User: The target is a ParE-like toxin from a Cupriavidus toxin/antitoxin system: MKLLWTPQALKQRIAIRSFIAQHDPIAAVRMERRLNEAAARLLHFPELGTASRCTGAREYVAHEHYRLIYEFNEGVIWIIGIAHTSRRSL

The starting binder is an antibody Fv: VH: QVQLQQPGAELVKPGASVKLSCKASGYTFTSYLMNWVKQRPGQGLEWIGNIIPGSGETHYNEKFKNKATLTVDTSSSTAYMQLSSLTSDDSAVYYCANLRSSSAYWGQGTLVTVSA VL: DIVMTQAAPSVPVTPGESVSISCRSSKSLVDLNGNILLYWFLQRPGQSPQLLIYRGSNRGSGVPDRFSGSGSGTAFTLRISRVEAEDVGVYYCLQVLSFPNTFGAGTKLELK

Computed backbone of the complex, before any changes:
Amino acid sequence: MKLLWTPQALKQRIAIRSFIAQHDPIAAVRMERRLNEAAARLLHFPELGTASRCTGAREYVAHEHYRLIYEFNEGVIWIIGIAHTSRRSL
Amino acid sequence: QVQLQQPGAELVKPGASVKLSCKASGYTFTSYLMNWVKQRPGQGLEWIGNIIPGSGETHYNEKFKNKATLTVDTSSSTAYMQLSSLTSDDSAVYYCANLRSSSAYWGQGTLVTVSA
Amino acid sequence: DIVMTQAAPSVPVTPGESVSISCRSSKSLVDLNGNILLYWFLQRPGQSPQLLIYRGSNRGSGVPDRFSGSGSGTAFTLRISRVEAEDVGVYYCLQVLSFPNTFGAGTKLELK
């Protein structure tokens, strides 16, 4: 079993960290920890996230404001994006 | 049709080691963790640890970190647990278990008897 | 470590009665997605454990509907309506929120 981040997802992760760190570096560290803990839970239970009817990707809430968007196939988890929890997506 | 096959019994001498097997079938072995559980006669269930197939990453209960070593052979879809420096306290049934978010599957257990 | 407590080591029952078995955790077992990371297992005499309930309230495949799980947070209940002779055994709760995963001590269901 492997967990990998797409370049897009990595870019989003860096953007979130940088945005938070501008005003609260401690909160930025805590956010990285929360995202890492959520990713580790998906390594434990890769099917725990909710499947999207539209895309076939899965979503797992990592933080009050962020959820991981991922795919799980053949023992590989791809984190393909990070979405804001309360936002509607198109 | 998920099956976890374990040998029924192992008889071993104190101070020796034993390597217990758990052969998985009916699912993609590398997609789910393998857990190991101890049960002494007349006692409850005790989680030993687990292993992530493919990477070999392990998590151990502190109580067992110097007793048990978890490995896998992905080519044969088999998980192993080696128990070292056996004493009578290690006499127990040992289960492998595939625990998922919406299901769980158990082997039939291997009875380990440590006799002088 | 998350401590799992099953306060009753045994529960005697008469066939046809309904019973409840309790399990408490030292920490909430609910993740931010609302998943309850708790299992219930039955171990019949001489057998390996079998799944009854996953994620706190969902019956495993082939499990009769007289078994139900409830509760959230730190308090959980397994209810067995119309107990049958084959329900005899030891009932364990298991948390899988964090490592080490931990079992309750078990509650033995006895006919009488």

Where does it sit?

Reply: It covers the toxin's stretch from R41 to L48, where a helix runs into a loop. VH also reaches M1 and G75, and VL reaches the strand from Y60 to H63. Numbering is sequential along each chain, and residues without a VH or VL label belong to the toxin. All structures and effects of edits here are computed predictions, not measurements. Each design is compared with the template, the best design so far.

User: VH L33, in CDR-H1, rests against H44. If we swap L to P at position 33, does the binder hold on any differently?

Reply: Yes, it is predicted to hold on better, and this becomes the template. Proline keeps the H44 contact, while VH S31 gains packing with F72, VH Y32 with P46 and VH I52 with H44. The rigid ring may shape the loop so that its neighbours fit more closely.

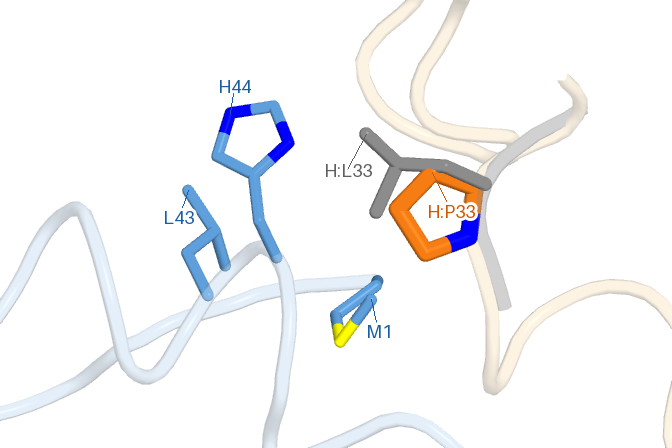
L to P at VH position 33, with the old side chain gray, the new one orange and toxin M1, L43 and H44 blue. Each close-up shows one of several predicted models, with close polar atoms joined by dashes; the text counts only contacts that most of the models share.

User: VH L99, in CDR-H3, only grazes F45. Does L to Y at position 99 weaken or strengthen binding?

Reply: It weakens predicted binding, so leucine stays. Tyrosine makes the same faint contact with F45, which leaves the loss unexplained.

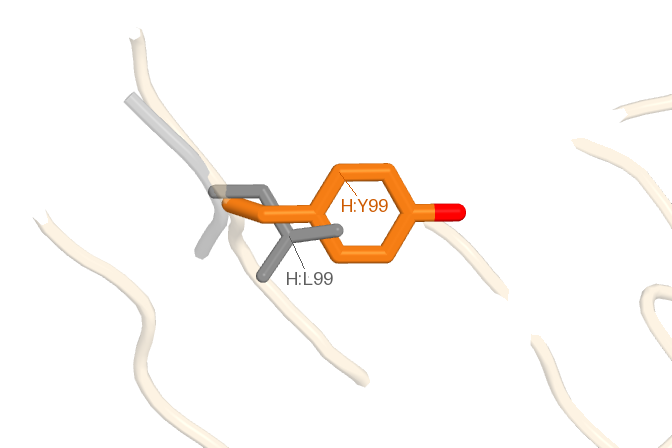
L to Y at VH position 99, with no toxin residue close enough to draw.

User: VH P53, in CDR-H2, shares a backbone-to-backbone hydrogen bond with M1. Is P to L at position 53 expected to keep, gain or lose binding?

Reply: It is expected to keep about the same binding, and the template is unchanged. The bond survives, presumably because leucine allows a similar backbone position.

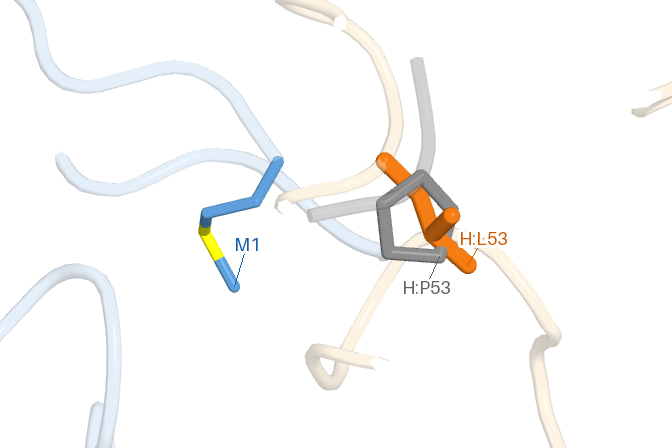
P to L at VH position 53, beside toxin M1.

User: VL N33, in CDR-L1, lies against Y60 and V61 and hydrogen-bonds to the V61 backbone. Would you keep or drop N to Y at position 33?

Reply: Drop it; predicted binding suffers badly. The complex has no reliable modelled arrangement. A large ring probably cannot fit where a short polar group meets the toxin's strand.

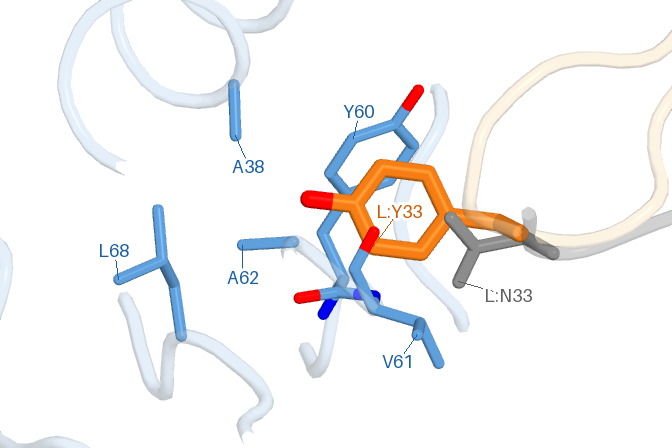
N to Y at VL position 33, overlaid on the template's pose near toxin Y60, V61 and A62.

User: VL F99, in CDR-L3, presses against H44. With F to Y at position 99, does the hold change?

Reply: Yes, the modelled hold loosens, so phenylalanine stays. Tyrosine keeps the packing and even adds a hydrogen bond to H44. Stripping water from its hydroxyl may cost more than that bond returns.

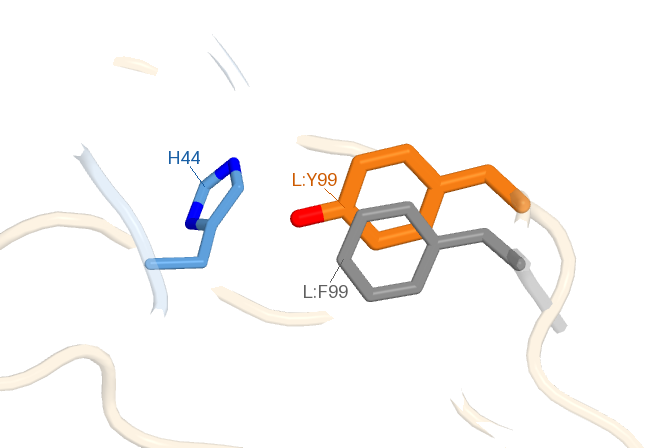
F to Y at VL position 99, beside toxin H44.

User: VL V96, also in CDR-L3, sits against F45. Does V to Y at position 96 weaken or strengthen binding?

Reply: It greatly weakens predicted binding and is discarded. No trustworthy placement emerges, perhaps because the space beside F45 suits a compact valine and cannot take tyrosine.

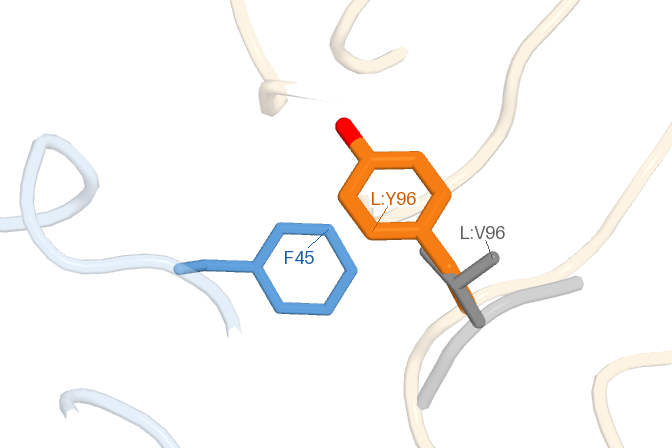
V to Y at VL position 96, beside toxin F45.

User: VL Y39, in CDR-L1, just brushes F45. Should Y to L at position 39 keep, gain or lose binding?

Reply: It is expected to lose a great deal, so tyrosine stays. Leucine has no consistent toxin contact, and VL L37 loses R41, although VH S101 gains packing with F45. The tyrosine may support the surrounding loops despite touching so little of the toxin.

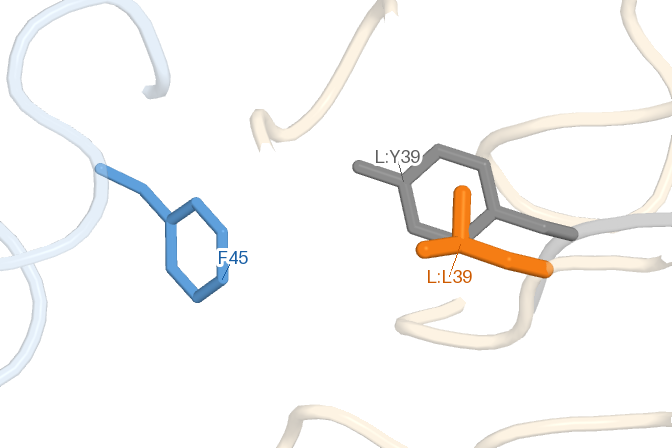
Y to L at VL position 39, near toxin F45.

User: Back at VH P53, with its backbone bond to M1, would you keep or drop P to R at position 53?

Reply: Drop it; computed binding falls sharply, and the binder cannot be placed with confidence. Since leucine is tolerated here, arginine's charge or extra length is the likelier problem than the loss of proline.

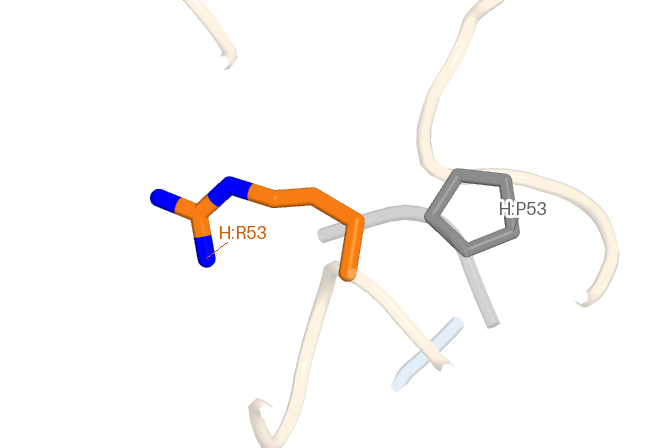
P to R at VH position 53, with no toxin residue near enough to show.

User: VL L37, in CDR-L1, nestles against R41 and L48. If we swap L to S at position 37, does it hold differently?

Reply: Yes, it is predicted to lose much of its hold, so leucine stays. The new contacts are uncertain, but serine is probably too small and polar to bridge L48 and the hydrocarbon stem of R41.

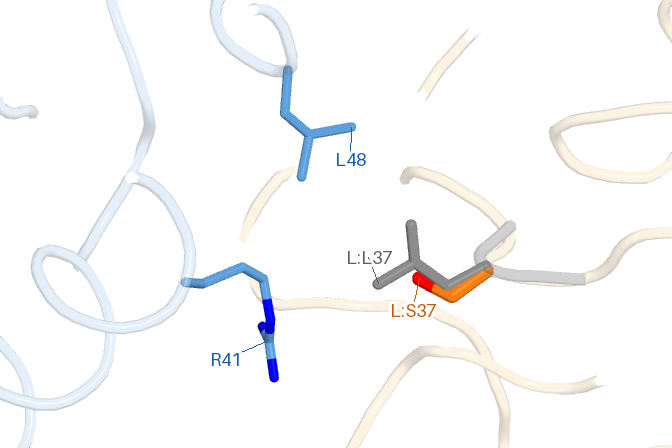
L to S at VL position 37, overlaid on the template's pose near toxin R41 and L48.

User: VH I52, in CDR-H2, contacts M1, L43 and H44. Does I to P at position 52 weaken or strengthen binding?

Reply: It weakens modelled binding and is set aside. Proline only skims M1 and H44, while VH S31 loses its packing with F72 and VL L37 with R41. Isoleucine's reach seems to fill this patch and help seat the binder.

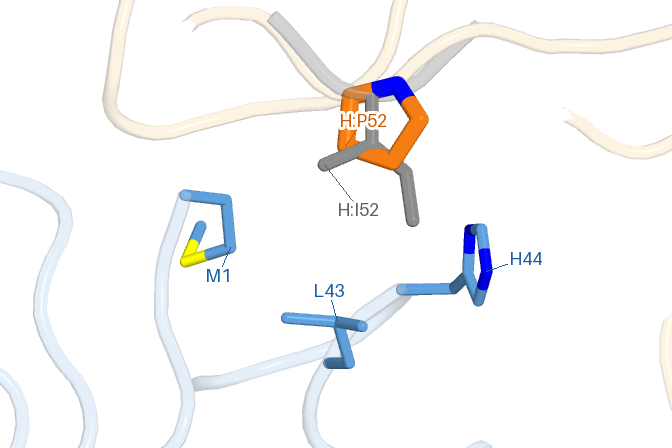
I to P at VH position 52, with toxin M1, L43 and H44.

User: VH S101, in CDR-H3, lies against L48. Is S to T at position 101 likely to keep, gain or lose binding?

Reply: A large loss is predicted, so serine stays. There is no dependable structure to inspect. Threonine adds only a methyl group, suggesting that this spot is tight or that branching disturbs the loop.

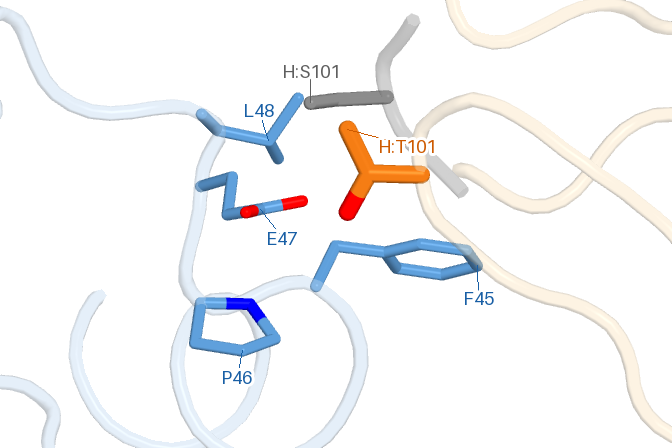
S to T at VH position 101, with toxin F45, P46, E47 and L48.

User: VL L97, in CDR-L3, hydrogen-bonds to R41 through its own backbone. Would you keep or drop L to F at position 97?

Reply: Keep it; predicted binding improves, making this the template. The bond remains, the phenylalanine now packs against R41, and VL D31 gains packing with Y60. Aromatic faces pair well with arginine's flat, positive end, which may explain the gain.

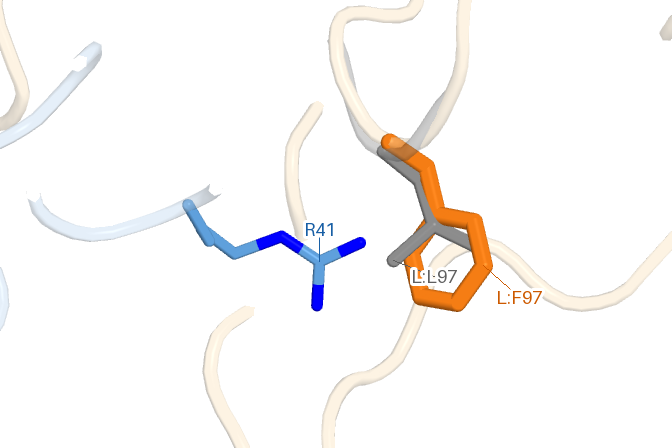
L to F at VL position 97, beside toxin R41.

User: VH T30 shares a backbone hydrogen bond with M1, while VL N33 touches Y60 and V61 and bonds to the V61 backbone. With T to V at VH position 30 plus N to D at VL position 33, does the hold change?

Reply: Yes, the computed hold is better, and both edits enter the template. Each new residue keeps its predecessor's contacts, while VL L32 trades V61 for R34. Both roughly preserve side-chain shape, which may let the chemistry change without spoiling the fit. Because they come together, neither can be credited alone.

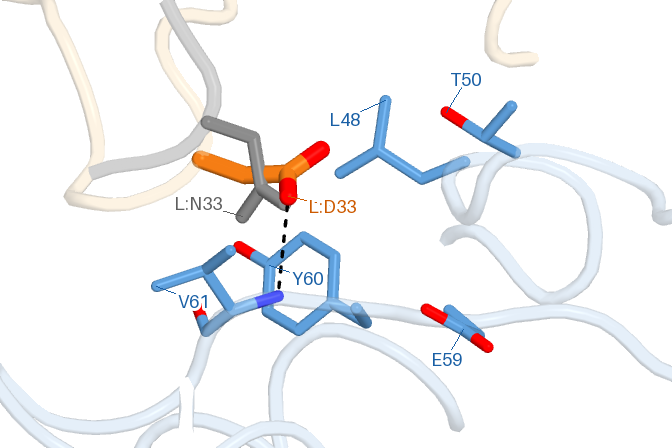
N to D at VL position 33, with toxin L48, T50, E59, Y60 and V61.

User: VH L99 now grazes H44 and F45, and VL F99 rests on H44. Does L to F at VH position 99 plus F to Y at VL position 99 weaken or strengthen binding?

Reply: The pair weakens predicted binding severely, and neither is kept. VH F99 brushes only F45, while VL Y99 again packs and hydrogen-bonds with H44. The VL edit is unfavorable alone on an earlier template. The VH ring may add strain, but its share is not isolated.

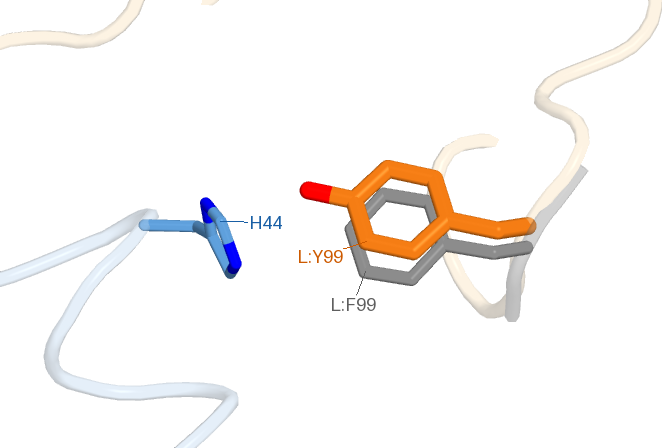
F to Y at VL position 99, next to toxin H44.

User: Given VH L99's light contact with H44 and F45, should L to E at position 99 keep, gain or lose binding?

Reply: It is expected to lose heavily, so the template stands. No convincing bound arrangement appears. Together with the aromatic replacements, this suggests that CDR-H3 needs leucine's shape as well as its nonpolar character.

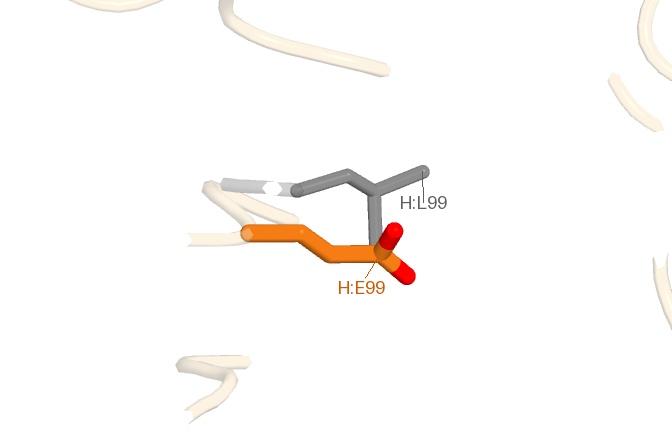
L to E at VH position 99, overlaid on the template's pose with no toxin residue close enough to draw.

User: VL N101, in CDR-L3, has no consistent contact with the toxin. Would you keep or drop N to Y at position 101?

Reply: Keep it; modelled binding improves, and this becomes the template. Tyrosine reaches F45 and packs against it, probably filling space that the shorter asparagine leaves open.

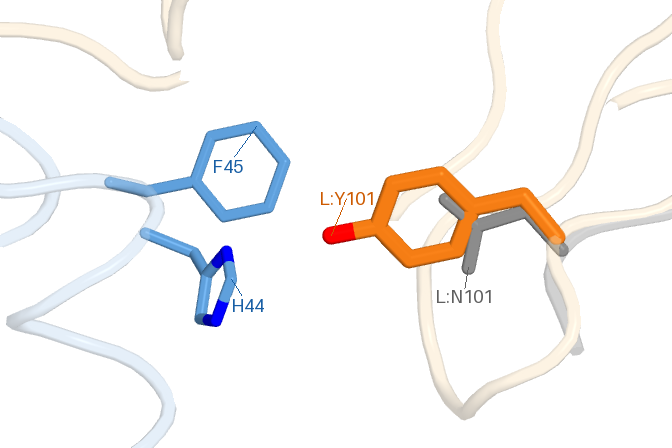
N to Y at VL position 101, with toxin H44 and F45.

User: VH R100, in CDR-H3, scarcely meets F45. If we swap R to M at position 100, does it hold differently?

Reply: Yes, it is predicted to hold less well, so arginine stays. Methionine meets F45 just as faintly, so the contacts offer no explanation.

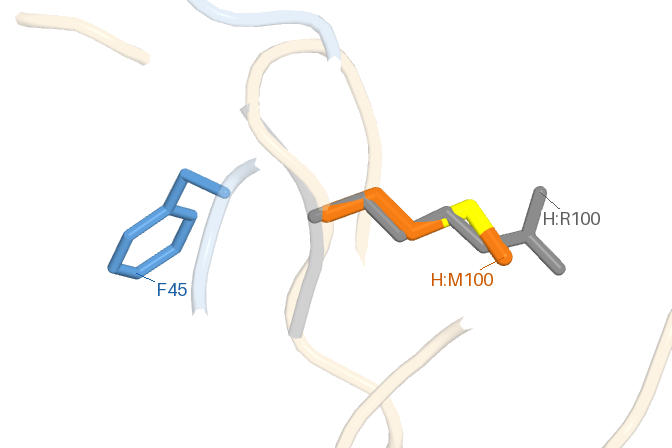
R to M at VH position 100, near toxin F45.

User: Which design comes out best overall?

Reply: The best predicted design is: VH: QVQLQQPGAELVKPGASVKLSCKASGYTFVSYPMNWVKQRPGQGLEWIGNIIPGSGETHYNEKFKNKATLTVDTSSSTAYMQLSSLTSDDSAVYYCANLRSSSAYWGQGTLVTVSA VL: DIVMTQAAPSVPVTPGESVSISCRSSKSLVDLDGNILLYWFLQRPGQSPQLLIYRGSNRGSGVPDRFSGSGSGTAFTLRISRVEAEDVGVYYCLQVFSFPYTFGAGTKLELK

Its VH carries T to V at position 30 and L to P at position 33. Its VL carries N to D at position 33, L to F at position 97 and N to Y at position 101. It is predicted to bind far better than the starting Fv, with a confidently modelled interface.

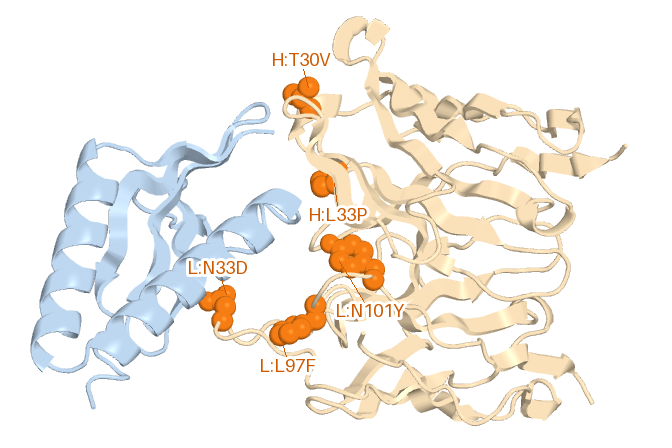
The whole final complex, with the toxin pale blue, the binder pale orange and side chains that differ from the start as orange spheres.

User: What does this target want from a binder?

Reply: The predictions favor close nonpolar packing around R41, H44, F45 and L48. That means proline at VH 33 and phenylalanine at VL 99 for H44, compact valine at VL 96 and tyrosine at VL 101 for F45, an aromatic ring at VL 97 for R41, and leucine at VL 37 spanning R41 and L48.

Around that core, they favor isoleucine at VH 52 against M1 and H44, small serine at VH 101, and a short polar residue at VL 33 beside the V61 backbone. The best design also retains hydrogen bonds from the backbones of VH 30 and VH 53 to M1, from VH S31 to G75, from VH Y32 to E47 and from VL D31 to Y60.

They disfavor added bulk at VL 33, VL 96 and VH 101, arginine at VH 53, a hydroxyl on the VL 99 ring, and shorter side chains at VL 37 or VH 52. They also favor leaving VL Y39, VH L99 and VH R100 in place, even though these hardly touch the toxin.